# Side-chain substitutions in a minibinder against a Clp protease subunit

The starting design is an 83-residue helical minibinder that sits against a mostly helical surface of the ATP-dependent Clp protease proteolytic subunit from Trichlorobacter lovleyi.

Target sequence: MYVPMVVEQSGRGERAYDIYSRLLKERIVFLGGEINDQVADLVIAQLLFLEAEDPDKDIHLYINSPGGVVTAGMAIFDTMNYIKAPVSTICIGQAASMGAVLLTAGEKGKRFALPHARIMIHQPSGGSRGQATDIMIQAEEILRMKRELNRLLADLSGQPVERLEQDTERDFFMSAEEARNYGLIDAVMTRRPDGGD

Starting design: SEAERVKKETLRAMLAIVAEYKRAKREGDGSFTEEDFRKAFDAALAIFRLANTNPEEARELLEMLRSGQAEEVYEYIKEKAKQ

A model of the two together, with the target as the first chain:
């Protein structure tokens, strides 16, 4: 699990685990590093907590991730759509693979990247070994995921699915501005807006 | 590992805390306040992080949280953060 750690010195000797409580008060959830089931469960728990606390205020999901397990990323995605609270997404550093999917899954008009962020989309990957039938079963599942993710990206970006199919055949890297032009984000942000709850 | 087991159990506790707060709001049960909810969740979050470096202490705190001692765990964690 990638959890960004910011340690602030104070006259009262605050410790690292108090930092996340402070972020949560600002309705900030950090998704850093590879996405696996445990990371996804932690993000989901925080999303559900913030919704229960106030279902009408924006949640801010900061993303700095190379991606990870597709089903884990989709669990976060489904939760973002399930809850009433709008989820704004902000890419810092990178949003690749499932990280890019989650970035573009944010509330329309509230999907952002900082100016030097890198966004990358590609097809899901995997490996398999074993008996021929087992390999085929796993390959069929990966191809199903590929079709579903390309359709999802097309819907979220407004691009035709054929374009997503072409562009995701290999690693497709974009700057923040290129991602905005593609439709994956709504704006490139150079400064945090005042009054963002 | 014990760290991984504690982290899984703590995630379940987080979800249970959310579910209990939703139930309390739905049923008008004022005994579980928004402040209680935040304290319990903050405690669980801190236990999750502690499991990375001290899984045995995290286990002890998790058992206290499960037994209804969320306020005591919360206060312990806040006091420890001052050191």

Binder helices 1 and 2 cover a hydrophobic patch formed by target Leu24, Leu42, Ala45, Leu48 and Phe49. Around it they make polar contacts with target Ser21, Gln38, Glu51 and Glu53, while helix 4 reaches target Tyr17. All structures and binding changes described here are computed, not measured. Each variant is made from, and compared with, the working design, meaning the best so far.

## 1. Met14→Asn

Met14, on binder helix 1, rests against target Leu42 and Ala45. There is reason to expect that Met14→Asn makes binding much weaker. The variant cannot be placed reliably on the target, probably because a short, polar amide is a poor match for this hydrophobic surface. Methionine stays.

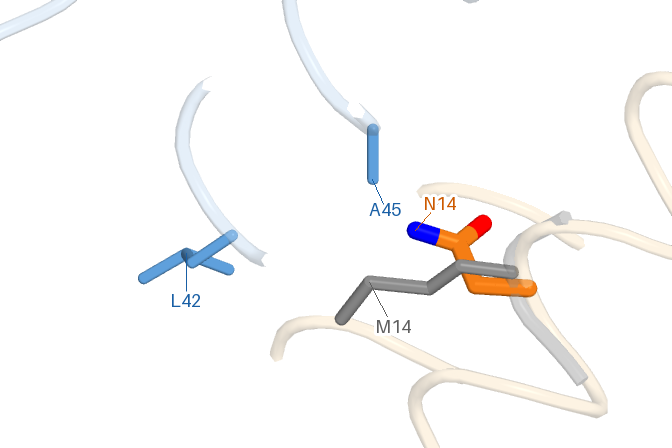
Met14→Asn overlaid on the earlier pose, with the old side chain gray, the new one orange, and target Leu42 and Ala45 blue. Here and below, any dashes link polar atoms that lie close in one sampled model; a bond that most other predictions lack is treated as absent in the text.

## 2. Arg38→Leu + Ala81→Val

Binder Arg38, on helix 2, lies against target Phe49 and forms a salt bridge with Glu53; binder Ala81, on helix 4, grazes target Gly13, Glu14 and Tyr17. I read the prediction as a large loss for binding, and the pair is dropped. No dependable pose emerges. Losing the salt bridge is a plausible cause, although the two effects cannot be separated.

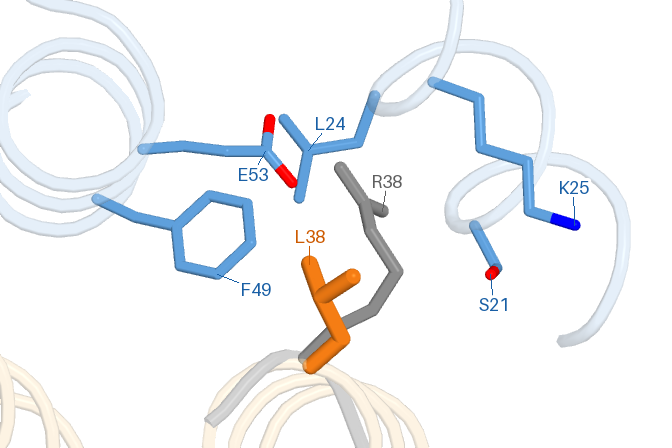
Arg38→Leu overlaid on the earlier pose, near target Lys25, Phe49 and Glu53.

## 3. Phe41→Ile

Phe41, on binder helix 2, nestles among target Leu24, Ala45, Gln46 and Phe49. The substitution is predicted to leave the binder far less able to bind. Its placement becomes uncertain, suggesting that a smaller, branched side chain cannot fill the space the ring occupies. Phenylalanine is retained.

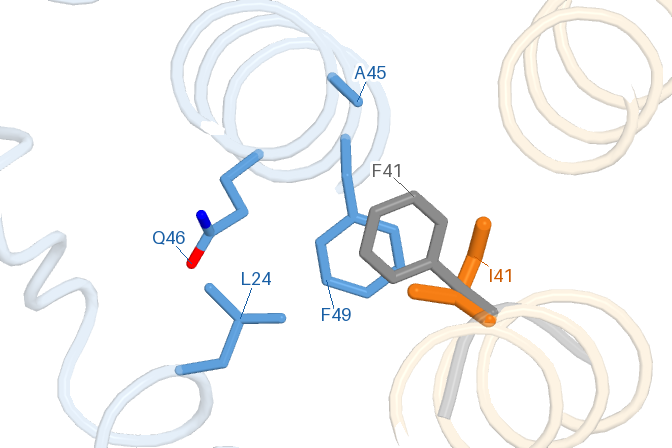
Phe41→Ile overlaid on the earlier pose, among target Leu24, Ala45, Gln46 and Phe49.

## 4. Arg38→Tyr

Here binder Arg38, the partner of target Phe49 and Glu53, changes alone. Modelled binding deteriorates sharply, so arginine stays. The complex has no trustworthy geometry; tyrosine could in principle lie against a ring, but presumably cannot replace the positive charge.

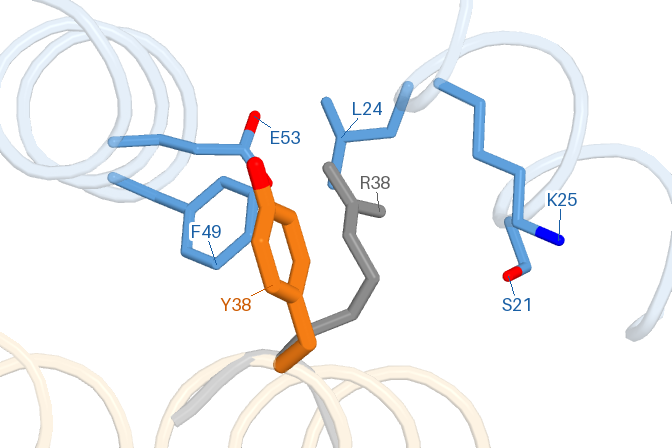
Arg38→Tyr overlaid on the earlier pose, near target Lys25, Phe49 and Glu53.

## 5. Phe37→Leu + Ile77→Phe

Binder Phe37, on helix 2, contacts target Phe49, Ala52 and Glu53, while binder Ile77, on helix 4, meets target Tyr17. There is reason to expect that the pair makes binding much stronger, and both enter the working design. Leu37 keeps target Phe49, Phe77 keeps target Tyr17, and the binder shifts, bringing its Glu34 against target Glu53. The smaller leucine may let helix 2 settle better, but neither substitution can be credited alone.

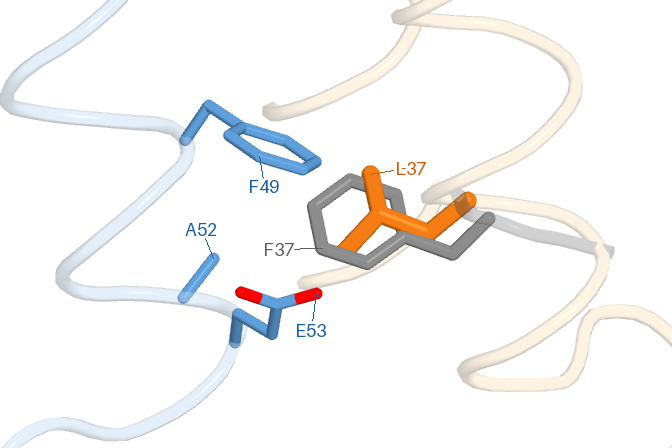
Phe37→Leu beside target Phe49, Ala52 and Glu53.

## 6. Leu45→Trp

Leu45, on binder helix 2, only brushes target Leu24 and Leu42. As I read the prediction, tryptophan is a heavy loss for binding. No convincing pose is found, perhaps because the bulky indole cannot fit between the two proteins. Leucine remains.

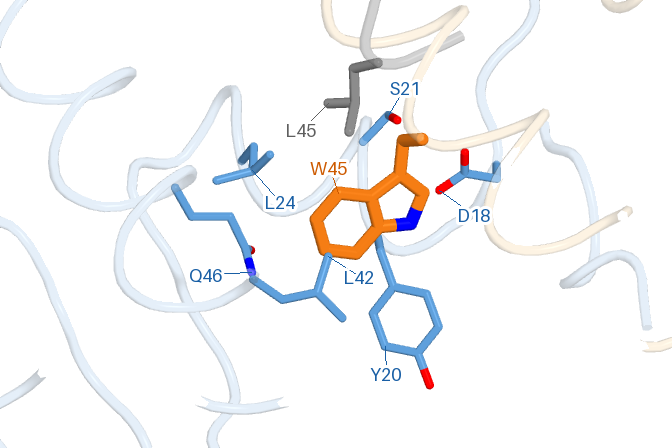
Leu45→Trp among target Tyr20, Ser21, Leu24, Leu42 and Gln46.

## 7. Leu15→Val

Leu15, on binder helix 1, presses on target Ala45. Valine is predicted to leave the binder better able to bind, and is carried forward. It makes only glancing contact with that alanine, so the contacts do not explain the gain.

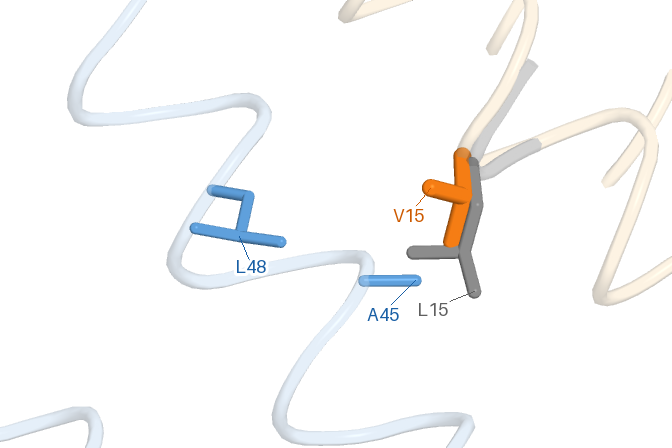
Leu15→Val beside target Ala45 and Leu48.

## 8. Ala46→Gly

Ala46, on binder helix 2, sits against target Tyr17. Computed binding deteriorates greatly, and the variant is set aside. Glycine scarcely reaches the tyrosine. Removing the methyl group may be costly where it supports that ring, as it does in this working design.

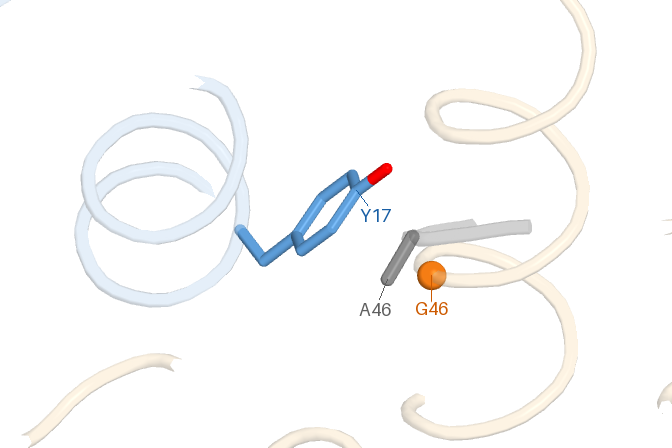
Ala46→Gly beside target Tyr17.

## 9. Arg38→Leu + Ala81→Tyr + Lys82→Gly

Binder Arg38 now contacts target Lys25 and Phe49 while pairing with Glu53. On binder helix 4, Ala81 skims target Arg15 and Lys82 has no steady partner. There is reason to expect that the three substitutions make binding much weaker, and none is kept. The pose is unresolved. Loss of the arginine is again a likely cause, though the other changes may contribute.

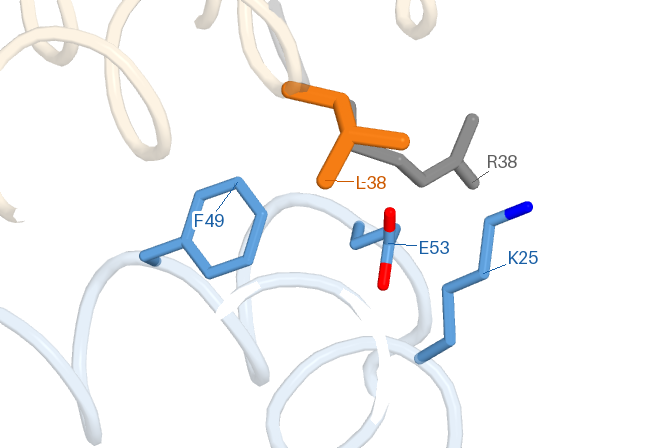
Arg38→Leu overlaid on the earlier pose, with target Lys25, Phe49 and Glu53.

## 10. Lys7→Asn + Gln83→Leu

Lys7, on binder helix 1, lies along target Gln38 and hydrogen-bonds to it; the binder's terminal Gln83 makes no lasting contact. I take the pair to be a large predicted loss, and it is discarded. Asn7 hardly reaches target Gln38, and Leu83 stays unengaged. The binder shifts, parting its Met14 from target Leu42 and breaking the hydrogen bond from its Asp42 to target Ser21. The long lysine may therefore help position the binder, although it is not tested alone.

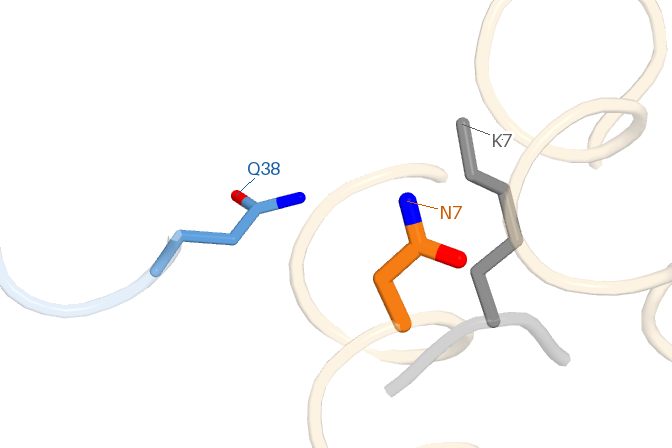
Lys7→Asn beside target Gln38.

## 11. Arg49→Leu

Arg49, on binder helix 2, touches target Val3 and Tyr20. Leucine is predicted to leave the binder about as able to bind, and is not adopted. It keeps the tyrosine contact and loses the valine, suggesting that the charge contributes little here.

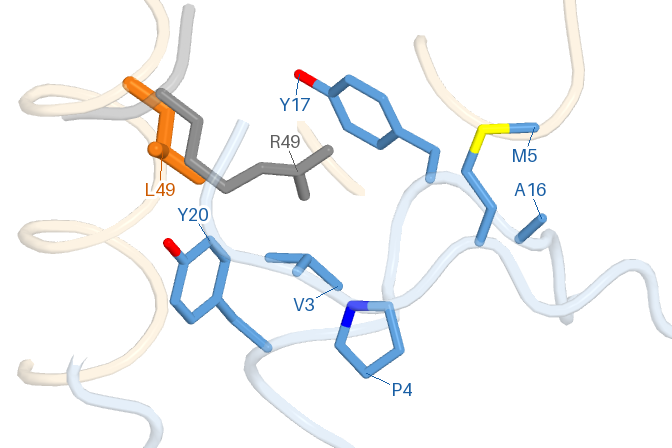
Arg49→Leu near target Val3, Ala16, Tyr17 and Tyr20.

## 12. Arg38→Val

Valine replaces binder Arg38, which contacts target Lys25, Phe49 and Glu53. Predicted binding deteriorates severely, and no reliable placement is found. Valine has neither the reach nor the charge for the salt bridge, and missing charge would fit the leucine and tyrosine variants too. Arginine stays.

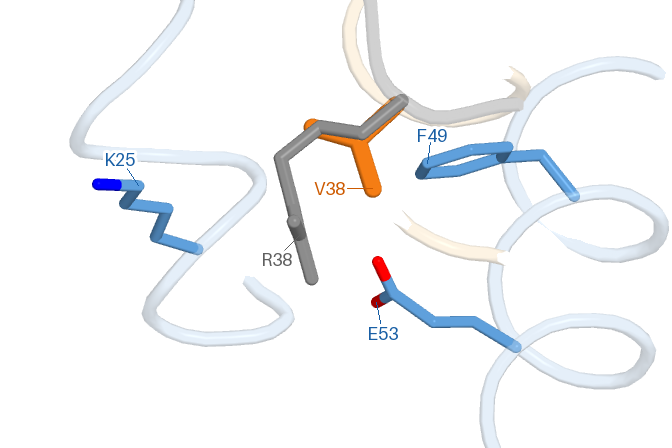
Arg38→Val overlaid on the earlier pose, with target Lys25, Phe49 and Glu53.

## 13. Arg49→Phe

Binder Arg49, still against target Val3 and Tyr20, now becomes aromatic. There is reason to expect that this makes binding stronger, and it joins the working design. Like leucine, phenylalanine keeps target Tyr20; its broad, flat ring may suit that aromatic neighbour better.

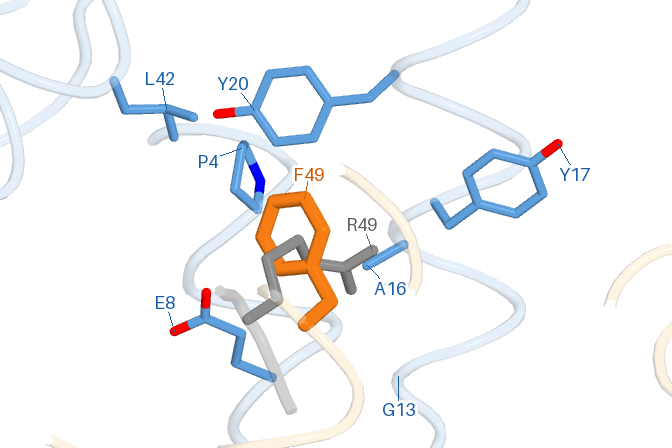
Arg49→Phe near target Gly13, Ala16, Tyr17 and Tyr20.

## 14. Glu34→Lys

Glu34, on binder helix 2, lies against target Glu53, which shares its negative charge. I see the reversal as a predicted gain for binding, and it is kept. Lys34 hydrogen-bonds to the backbone of target Glu53. Both this bond and relief of the repulsion probably help.

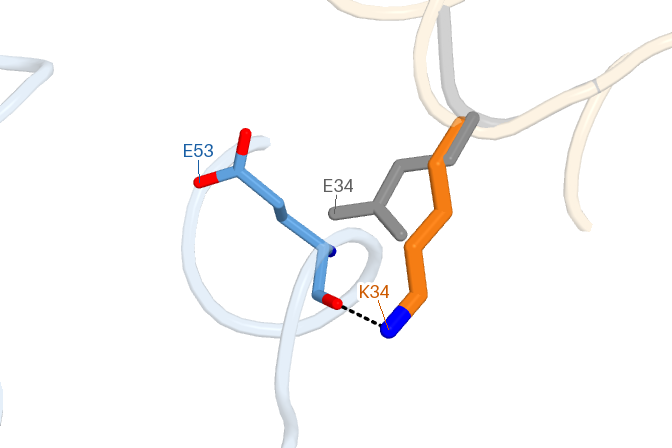
Glu34→Lys beside target Glu53.

## 15. Lys8→Arg

Lys8, on binder helix 1, has no consistent target contact. Arginine is expected to leave the binder about equally able to bind, and is not taken up. It also finds no partner, which probably explains the result, even though binder Phe49 gains contact with target Pro4 and the backbone of binder Gln83 hydrogen-bonds to target Arg15.

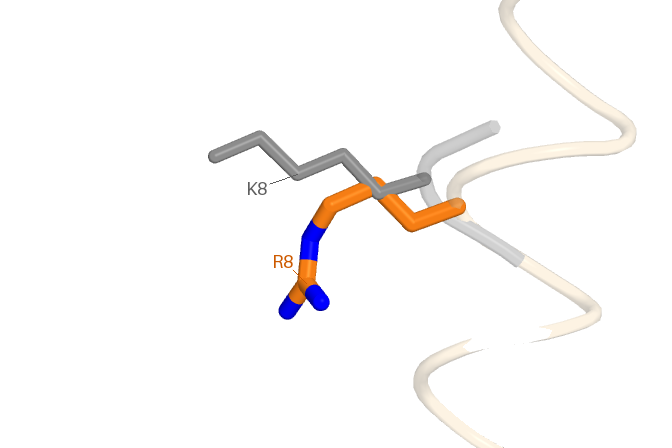
Lys8→Arg, with no target residue close enough to be drawn.

## 16. Glu20→Arg + Ala46→Gly + Phe77→Ile

In the current working design, Glu20 on helix 1 and Ala46 on helix 2 have no steady contacts, and Phe77 on helix 4 only grazes target Tyr17. Modelled binding improves, and all three substitutions are carried forward. Arg20 stays unengaged, Gly46 brushes target Tyr17, and the restored Ile77 rests against it. Binder Asp42 gains a hydrogen bond to that tyrosine, while binder Lys34 and Arg38 close onto target Glu53.

A better fit around the tyrosine is plausible, though no substitution is isolated. Glycine may be tolerated here, unlike in variant 8, because the alanine no longer supports the ring.

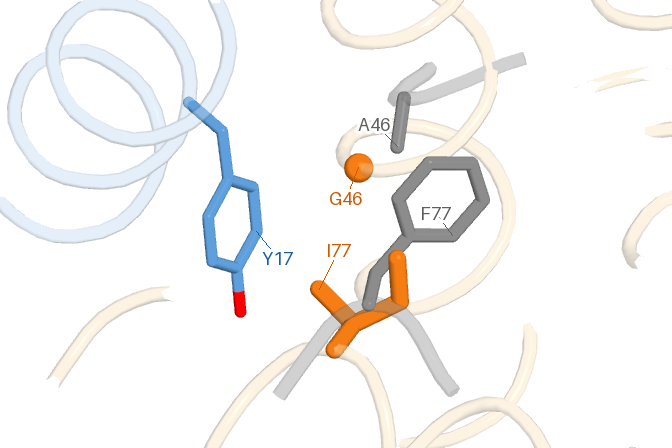
Phe77→Ile and Ala46→Gly around target Tyr17.

## The final design and what the target favors

Variant 16 is the best design overall: SEAERVKKETLRAMVAIVARYKRAKREGDGSFTKEDLRKAFDAALGIFFLANTNPEEARELLEMLRSGQAEEVYEYIKEKAKQ

It differs from the start by Leu15→Val + Glu20→Arg + Glu34→Lys + Phe37→Leu + Ala46→Gly + Arg49→Phe. It is predicted to bind far better, with a confidently modelled interface.

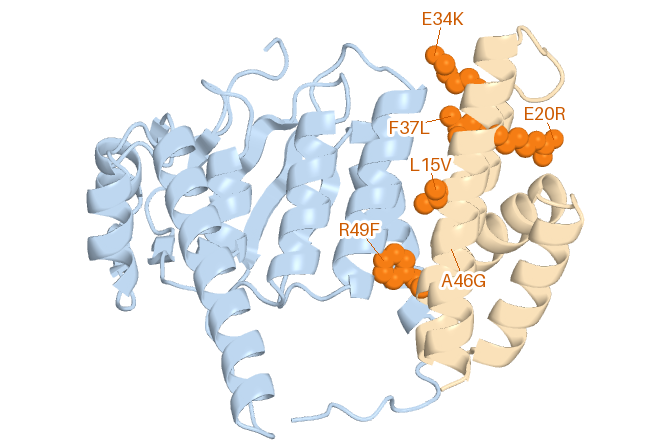
The final complex, with the target pale blue, the binder pale orange, and side chains that differ from the start as orange spheres.

The predictions favor a closely fitted hydrophobic centre: methionine at binder position 14, phenylalanine at 41 and leucine at 45. Nearby, smaller side chains do well, with valine at 15 and, on evidence from a paired change, leucine at 37. Position 49 prefers an aromatic ring, which in the final complex contacts target Gly13, Ala16, Tyr17 and Tyr20.

At the rim, the predictions favor positive charge facing target Glu53, from arginine at binder position 38 and lysine at 34, and probably a long hydrogen-bond donor at 7 for target Gln38. They disfavor a short polar residue at 14, a smaller branched one at 41, tryptophan's bulk at 45, an uncharged residue at 38 and an acid at 34. Binder positions 46 and 77 appear to depend on their surroundings and are best judged together, by how they fit around target Tyr17.